The target was an immunity protein 30 domain-containing protein, or possibly one domain of it.

Target sequence: MFTDTLSSFLEKLASEEDLDEWYLSTFIDENIYSLSPTEAFEFSSHVIKLIKEKAPPDYTYELLSILLALQRQSNTTQIPETLKNSLNLFDDLIKKNPEKYVLNLAHELAQNYRIKL

Starting minibinder: SRSVEERHRIPSLYFSFLDYVEAMGEEGRRMTFEQAKAAIRRELPGQLTDEEVEKMAERTLERRARAAQ

Modelled complex:
């Protein structure tokens, strides 16, 4: 199941094990591009929840990258329910951590979801 | 543990290249291994070692094969 696989991936990040340079692209290639559009949309809701609840801010890049891959795979601009309840999420992420990667990913996600920043 | 920027480098470059391949359409779906390496060097000049170029080309073709199933 995607949610179990994602949890295992995040545990590896938290354990501070040395990760291969291709760790994130491997996860996305193996677990996201094989999803149906419906599955990708459903799992987008789950990832948005994790972003909202995340304990370690160090994994914001990975979660935003995963969400973008899921949104692209879902083939829709429809806003998942968990995001409808938090339309300021991307603006808040940028304000808390204005690193270039946050700016780039949050802006692209907001554009794809048709959310004004 | 690596810095955030070190962790991000390869994924960011790879996803950028995959977007380029998608924009190529049928030409991207037909690239050979050598053509993929040449395209990577052309689109991401000076950003990857030769070993990284080869690995990225391999992964691009593997992704295409997986998508064909």
């Amino acid at each position: 199941m995607f949610t179990d696989t994602l949890s295992s991936f995040l545990e590896k990040l938290a354990s501070e094990e040395d990760l291969d340079e291709w760790y994130l692209s491997t996860f996305i290639d193996e677990n996201i591009y094989s999803l149906s559009p419906t599955e990708a949309f459903e799992f987008s809701s789950h990832v948005i929840k994790l972003i909202k609840e995340k304990a370690p801010p160090d994994y914001t890049y990975e979660l935003l990258s995963i969400l973008l891959a899921l949104q692209r795979q879902s083939n829709t601009t429809q806003i998942p329910e968990t995001l409808k309840n938090s339309l300021n999420l991307f603006d808040d992420l940028i304000k808390k951590n204005p690193e270039k990667y946050v700016l780039n990913l949050a802006h692209e996600l907001a554009q794809n979801y048709r959310i004004k920043l | 543990s690596r810095s955030v920027e070190e962790r991000h480098r390869i994924p960011s470059l790879y996803f950028s290249f995959l977007d380029y391949v998608e924009a190529m359409g049928e030409e991207g779906r037909r690239m050979t291994f050598e053509q993929a390496k040449a395209a990577i060097r052309r689109e991401l000049p000076g950003q990857l070692t030769d070993e990284e170029v080869e690995k990225m080309a391999e992964r691009t073709l593997e992704r295409r094969a997986r998508a064909a199933q």

All structures and effects described here came from computation, and none was measured by experiment.

## Trial 1: position 11

The replacement p.Pro11Gln fell in the binder's first helix, where proline rested against the target's Leu24 and Tyr61. The variant was more likely to bind, by the model, and became the baseline. Gln11 kept both contacts, reached the target's Trp22 and hydrogen-bonded to the backbone of Glu21 and Ser25. Its amide probably satisfied polar groups that proline could not, and removing proline may also have steadied the helix.

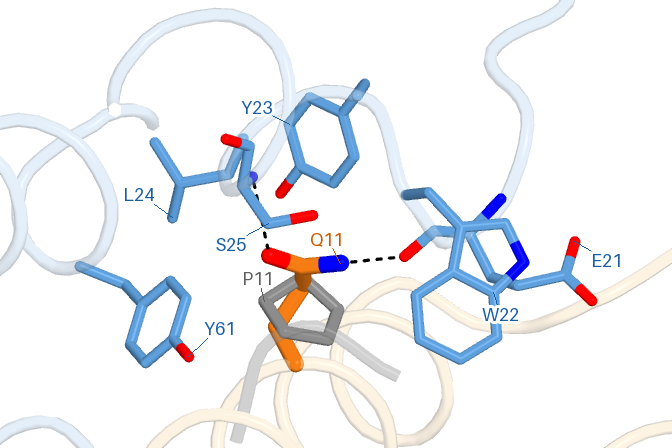
Close-up of p.Pro11Gln near the target's Glu21 to Ser25 and Tyr61, with the old side chain gray, the new one orange and target residues blue. Each close-up shows one of several predicted models, with close polar atoms joined by dashes; the text follows the consensus of the predictions, so the two can differ.

## Trial 2: position 14

With p.Tyr14Phe, a first-helix ring lying against the target's Trp22 and Ser25 lost its hydroxyl. The prediction was essentially unchanged, and the baseline stood. Phe14 made the same contacts. The hydroxyl was probably dispensable, since its initial hydrogen bond to the target's Asp29 had already disappeared in trial 1.

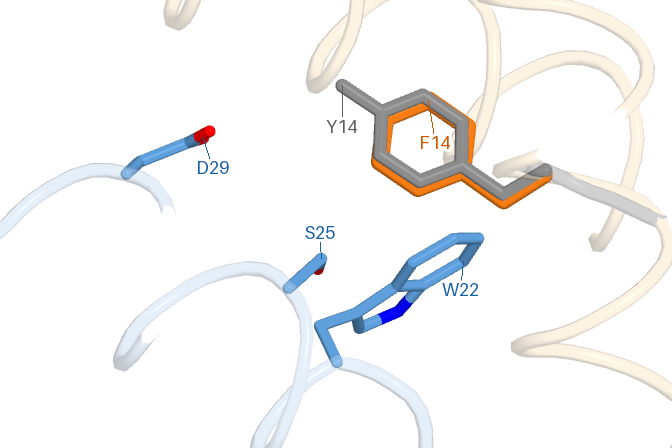
Close-up of p.Tyr14Phe with the target's Trp22, Ser25 and Asp29.

## Trial 3: position 9

The replacement p.Arg9Glu reversed the charge of a first-helix residue touching the target's Tyr101. The calculation showed no real preference, so arginine stayed. Glu9 also leaned on Tyr101, suggesting that this contact depended little on charge.

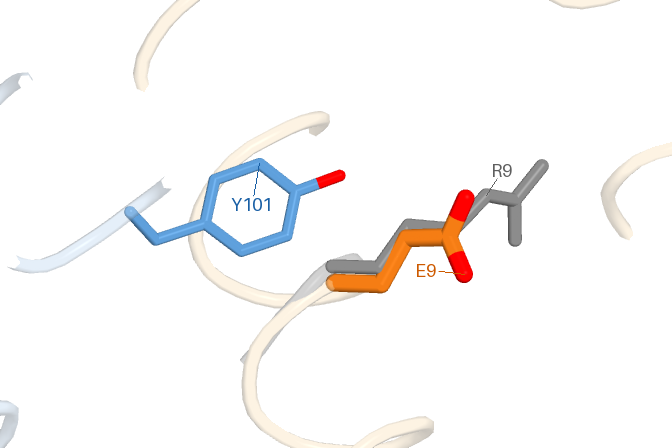
Close-up of p.Arg9Glu with the target's Tyr101.

## Trial 4: positions 15 and 19

Before p.Phe15Gly + p.Asp19Met, the binder's Phe15 lay against the target's Leu24, Ser25 and Ile28, and its Asp19 formed a salt bridge with Arg72. The pair was computed to be highly unfavorable and was dropped. Gly15 only grazed the target's Arg72, while Met19 touched it without any charge pairing. Losing the hydrophobic contact, the salt bridge or both could explain the result.

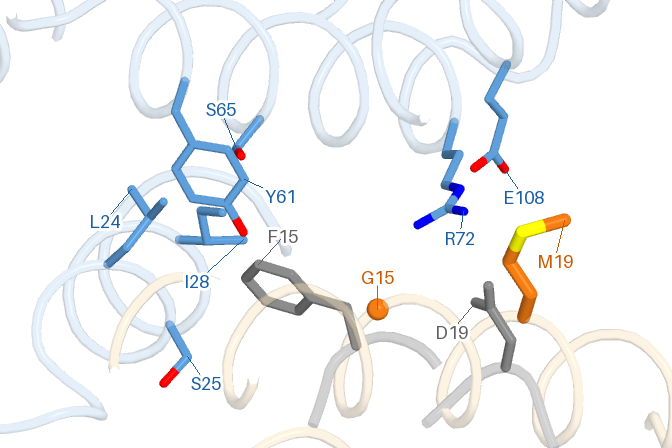
Close-up of p.Phe15Gly + p.Asp19Met with the target's Leu24, Ser25, Ile28 and Arg72.

## Trial 5: positions 5 and 59

Next came p.Glu5Arg + p.Arg59Trp. The binder's Glu5 only brushed the target's Glu99 and Tyr101. Arg59, in the fourth helix, lay against the target's Trp22, hydrogen-bonded to Ser25 and Thr26, and formed a salt bridge with Asp29. The variant came out far behind in the prediction and was discarded. No reliable binding arrangement emerged, so new contacts could not be assigned. Loss of the Arg59 network was a plausible cause, although position 5 may have contributed.

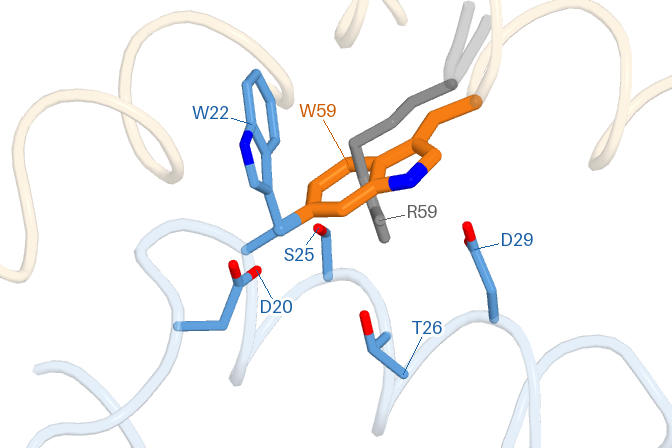
Close-up of p.Arg59Trp with the target's Trp22, Ser25, Thr26 and Asp29.

## Trial 6: positions 11 and 15

The pair p.Gln11Ile + p.Phe15Tyr altered the binder's glutamine bonded to the target backbone at Glu21 and Ser25, and the ring lying against Leu24, Ser25 and Ile28. This design was expected to be a much weaker binder and was set aside. Ile11 touched the target's Tyr23 and Leu24 but had no side-chain group for hydrogen bonding. Tyr15 made only glancing contacts, perhaps because its hydroxyl fitted poorly. Either replacement could have been responsible.

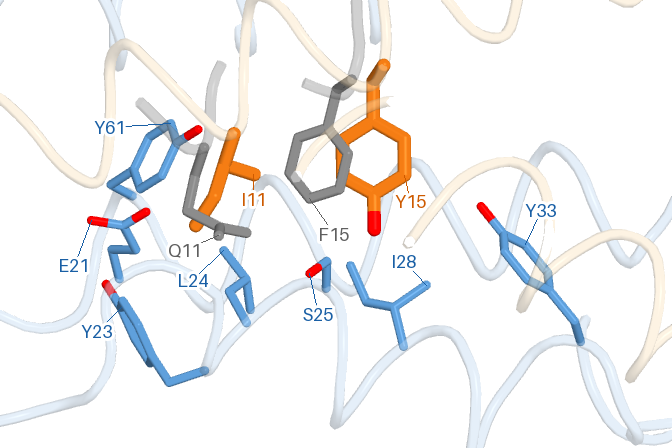
Close-up of p.Gln11Ile + p.Phe15Tyr with the target's Glu21, Tyr23, Leu24, Ser25 and Ile28.

## Trial 7: position 14

The replacement p.Tyr14Trp enlarged the binder's ring beside the target's Trp22 and Ser25. Binding was about as likely as before, by the model, and tyrosine was retained. Trp14 stayed against Trp22 and hydrogen-bonded to Ser25, while the binder's Lys55 lost contact with Trp22. Together with trial 2, this suggested that the site accepted aromatic rings of different sizes.

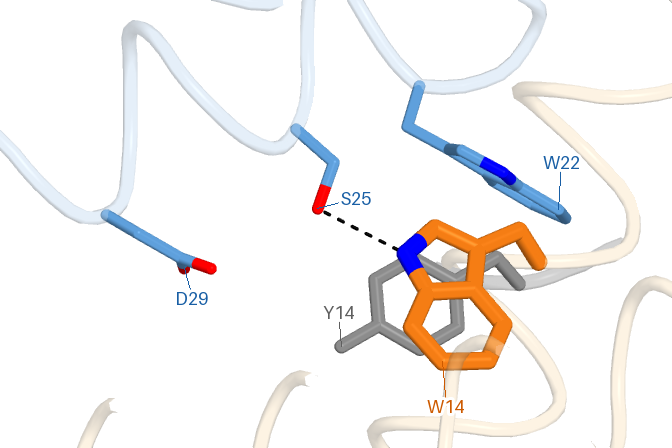
Close-up of p.Tyr14Trp with the target's Trp22, Ser25 and Asp29.

## Trial 8: positions 8 and 64

In p.His8Arg + p.Arg64Ala, the first-helix histidine had contacted the target's Tyr61 and hydrogen-bonded to Glu62 and Glu99. The fourth-helix arginine had no lasting target contact. The calculation favored the pair, and both replacements entered the baseline. Arg8 stayed against Tyr61, formed a salt bridge with Glu62 and hydrogen-bonded to the backbone of the target's Asp58. Ala64 made no steady contact. A long, positive side chain plausibly suited this acidic patch, but neither replacement was tested alone.

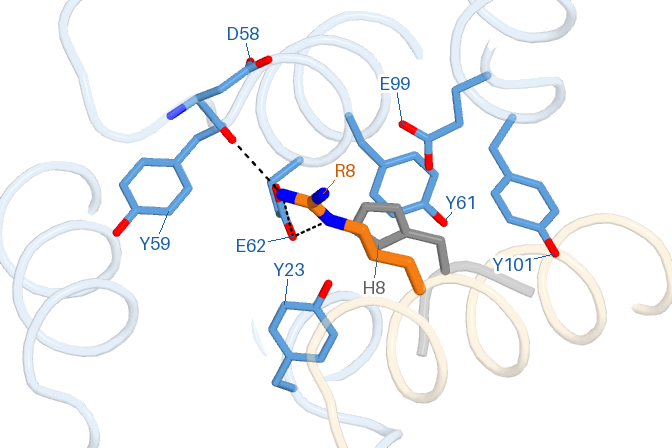
Close-up of p.His8Arg with the target's Asp58, Tyr61, Glu62 and Glu99.

## Trial 9: positions 10 and 56

The replacements p.Ile10Leu + p.Met56Leu involved the binder's first and fourth helices. Both old residues touched the target's Trp22, and Ile10 also touched Glu21. The variant came out ahead in the prediction and became the baseline. The leucines kept the same partners, and the binder's Lys55 gained a salt bridge with Glu21. A subtly better fit around Trp22 may have allowed this, although the contacts did not reveal which leucine mattered.

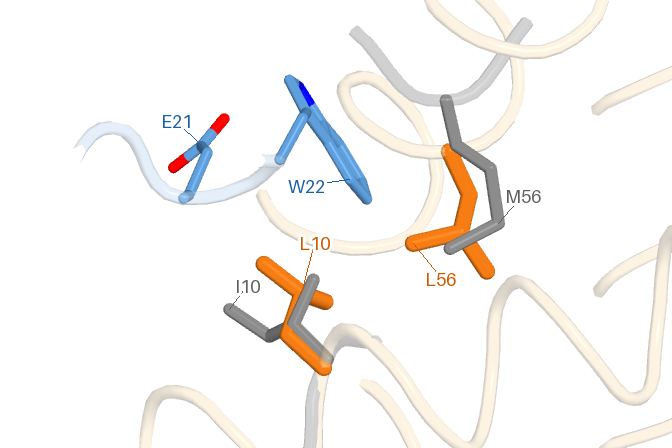
Close-up of p.Ile10Leu + p.Met56Leu with the target's Glu21 and Trp22.

## Trial 10: positions 12 and 63

Before p.Ser12Asp + p.Arg63Ser, the binder's Ser12 touched the target's Tyr101 and bonded to Tyr61 through both backbone and side chain. Arg63, in the fourth helix, formed a salt bridge with the target's Asp29. The pair was computed to be unfavorable and was not kept. Asp12 retained the backbone bond and the Tyr101 contact but lost the side-chain bond, and Ser63 scarcely reached Asp29. Either loss may have mattered, as may the added negative charge facing an acidic target.

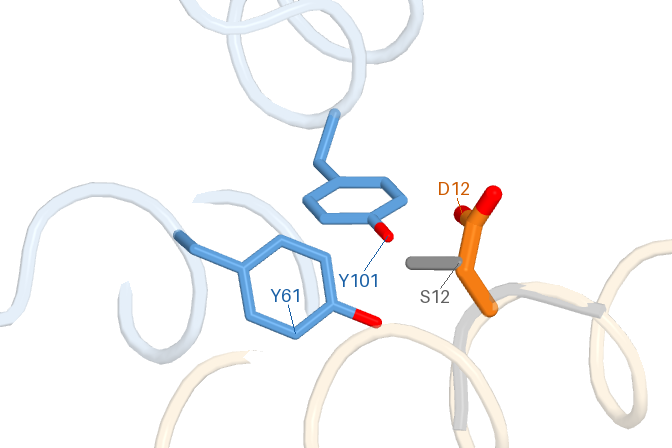
Close-up of p.Ser12Asp with the target's Tyr61 and Tyr101.

## Trial 11: positions 9 and 63

The pair p.Arg9Tyr + p.Arg63Asp replaced the binder's arginines at the target's Tyr101 and Asp29, respectively. The calculation strongly disfavored it, leaving the baseline in place. Tyr9 still touched Tyr101, but Asp63 put a negative charge beside Asp29, where there had been a salt bridge. Repulsion was the likelier explanation, since position 9 had tolerated glutamate, though tyrosine there was never tested separately.

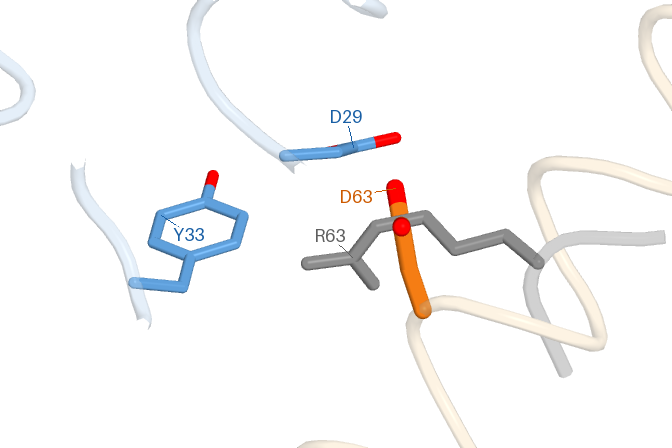
Close-up of p.Arg63Asp with the target's Asp29 and Tyr33.

## Trial 12: positions 55 and 59

Both replacements in p.Lys55His + p.Arg59Ile lay in the binder's fourth helix. Lys55 had paired with the target's Glu21, and Arg59 had engaged Trp22, Ser25, Thr26 and Asp29. The design was much less likely to bind, by the model, and was dropped. His55 touched Trp22 and Ile59 touched Asp29, neither forming a salt bridge. The binder shifted, and its Arg8 lost bonds to the target's Asp58, Tyr61 and Glu62. The two positive side chains had probably helped hold the whole binder in register.

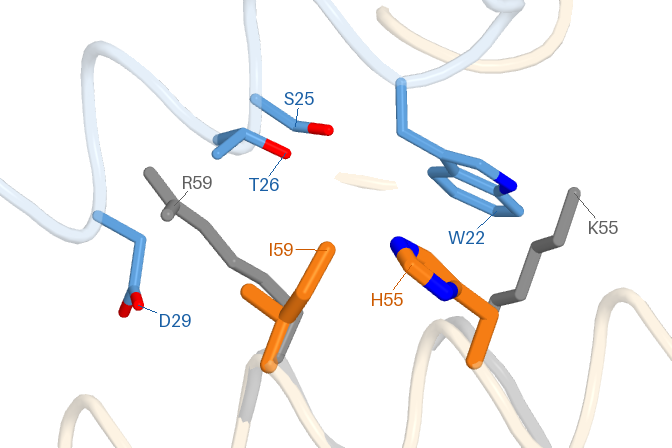
Close-up of p.Lys55His + p.Arg59Ile with the target's Trp22, Ser25, Thr26 and Asp29, the old binder laid onto the new pose.

## Trial 13: positions 2 and 11

In p.Arg2Lys + p.Gln11Asn, the binder's Arg2 was a loop residue without a steady partner. Gln11 by then hydrogen-bonded to the target backbone at Glu21, Leu24 and Ser25 and to the Ser25 side chain, while nestling against Trp22, Tyr23 and Leu24. A much weaker binder was predicted, and neither replacement was kept. Lys2 touched Glu21, and Asn11 retained only the backbone bonds to Glu21 and Ser25. The shorter amide probably could not fill the site, although its effect was not isolated.

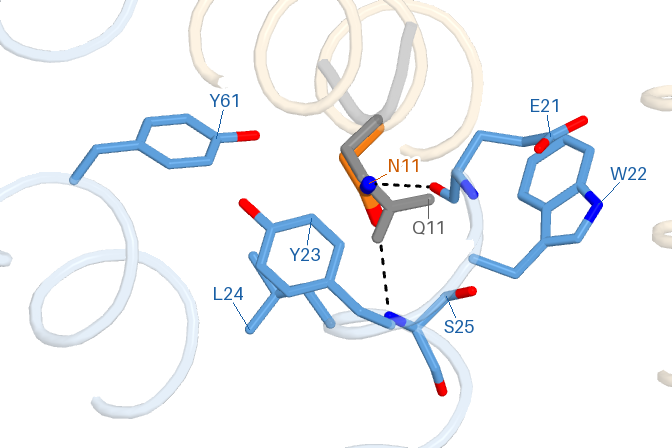
Close-up of p.Gln11Asn with the target's Glu21 to Ser25 and Tyr61.

## Trial 14: position 15

The single replacement p.Phe15Arg exchanged the binder's ring at the target's Leu24, Ser25 and Ile28 for a charged chain. It was strongly disfavored by the calculation and was discarded. Arg15 instead touched the target's Leu68 and formed a salt bridge with Glu108, close to the similarly charged Arg72. The binder's Gln11 also lost part of its network. The new salt bridge apparently could not compensate for vacating the hydrophobic patch.

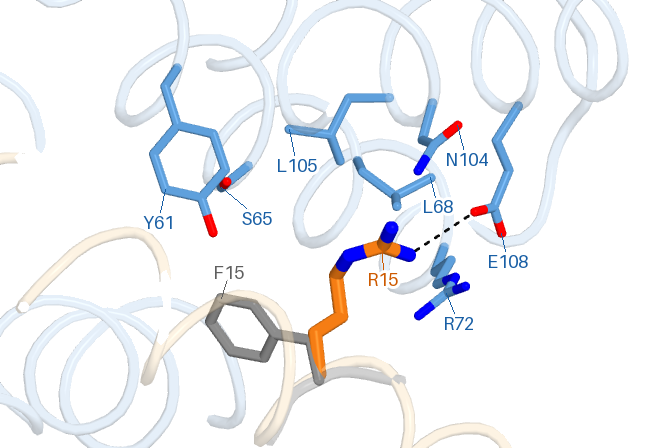
Close-up of p.Phe15Arg with the target's Leu68, Arg72 and Glu108.

## Trial 15: position 59

With p.Arg59Val, a short branched residue replaced the binder's arginine spanning the target's Trp22, Ser25, Thr26 and Asp29. The result fell far behind the baseline in the prediction, so arginine stayed. Val59 kept only the Trp22 contact. This isolated replacement suggested that hydrophobic contact was insufficient without arginine's polar tip, consistent with the tryptophan and isoleucine variants.

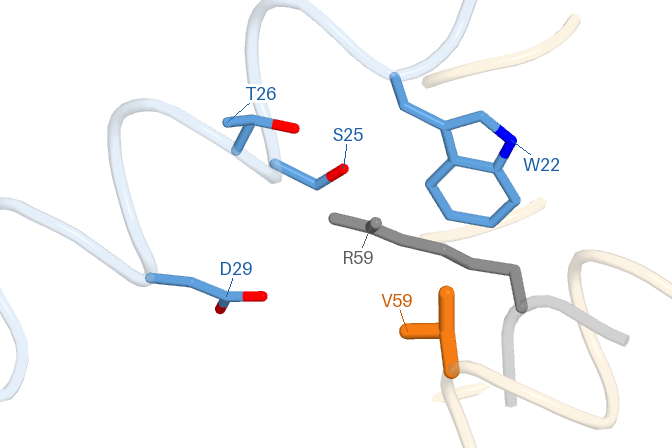
Close-up of p.Arg59Val with the target's Trp22, Ser25, Thr26 and Asp29.

## Trial 16: position 15

The replacement p.Phe15Met put a flexible, nonpolar chain in place of the binder's ring against the target's Leu24, Ser25 and Ile28. It was computed to be very unfavorable and was not adopted. Met15 left those residues for the target's Leu68, and the binder's Gln11 lost its hold on Glu21, Trp22 and Tyr23. Hydrophobicity alone thus seemed inadequate, and the shape of the phenyl ring probably mattered too.

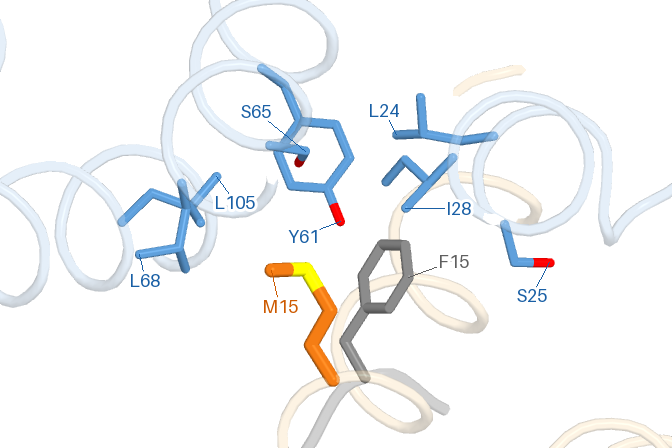
Close-up of p.Phe15Met with the target's Leu24, Ser25, Ile28 and Leu68.

## Trial 17: positions 11 and 15

The pair p.Gln11Tyr + p.Phe15Met replaced the binder's amide bonded along the target's Glu21 to Ser25 stretch and the ring beside Leu24 and Ile28. Binding became far less likely, by the model, and the baseline held. Tyr11 spread over the target's Leu24, Ser25, Ile28, Tyr61 and Ser65 without glutamine's hydrogen bonds, while Met15 only skimmed Arg72. A ring at position 11 thus did not rescue the methionine variant, despite reaching phenylalanine's former partners.

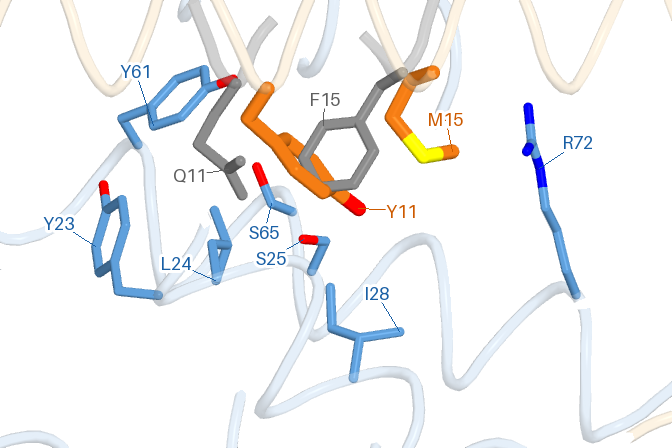
Close-up of p.Gln11Tyr + p.Phe15Met with the target's Leu24, Ser25, Ile28, Tyr61, Ser65 and Arg72.

## Trial 18: position 2

The replacement p.Arg2His changed a residue in the binder's N-terminal loop that had no lasting target contact. Its computed effect was about neutral, and it was not carried forward. His2 found no steady partner either, which probably explained the indifference.

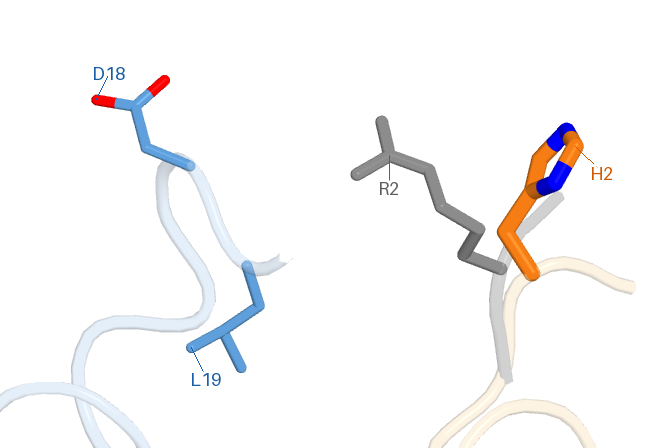
Close-up of p.Arg2His with the target's Asp18 and Leu19.

## Trial 19: positions 2 and 10

In p.Arg2Asn + p.Leu10Val, the binder's loop arginine had been unengaged, while Leu10 lay against the target's Glu21 and Trp22. The variant was expected to be a far weaker binder and was discarded. Asn2 touched the target's Asp20 and hydrogen-bonded to Glu21, and Val10 kept leucine's partners. However, the binder's Arg8 lost its bonds to the target's Asp58 and Glu62. Either the smaller valine or the new loop contact may have displaced the first helix, but the contacts did not settle the cause.

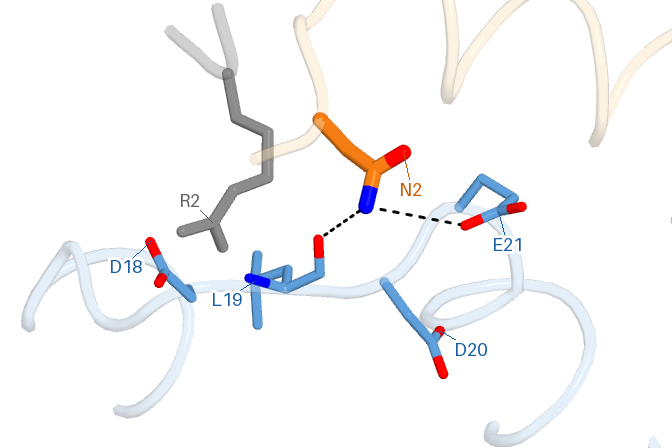
Close-up of p.Arg2Asn with the target's Asp18, Leu19, Asp20 and Glu21.

## What the predictions favored

The best design came from trial 9 and carried p.His8Arg + p.Ile10Leu + p.Pro11Gln + p.Met56Leu + p.Arg64Ala. It was predicted to be a much stronger binder than the starting design, with a confidently modelled interface.

Final sequence: SRSVEERRRLQSLYFSFLDYVEAMGEEGRRMTFEQAKAAIRRELPGQLTDEEVEKLAERTLERAARAAQ

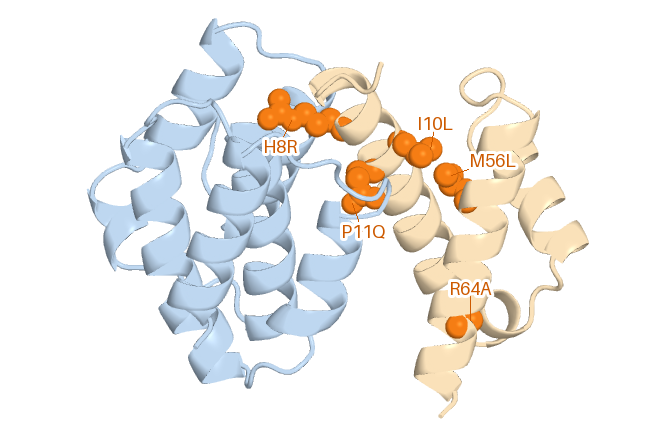
The whole final complex, with the target pale blue, the binder pale orange and side chains that differ from the start shown as orange spheres.

The predictions favored a binder with Gln11 bonding to the target's backbone, Phe15 covering Leu24 and Ile28, and Arg59 linking Trp22 to Ser25, Thr26 and Asp29. Single replacements supported each of these choices.

Paired replacements gave less direct support for positive charges facing the target's acidic residues: Arg8 at Glu62 and Glu99, Lys55 at Glu21, and Arg63 at Asp29. They were also consistent with leucines at binder positions 10 and 56 around the target's Trp22, a small hydroxyl at position 12 for Tyr61, and an acid at position 19 for Arg72. Binder position 14 accepted each aromatic ring tried, and positions 2 and 9 each tolerated a change.

The predictions argued against giving up the phenyl ring at binder position 15 or putting a hydrophobic residue at 59. With less certainty, they also disfavored a shorter or non-amide side chain at 11, valine at 10, and negative charge beside the target's Asp29.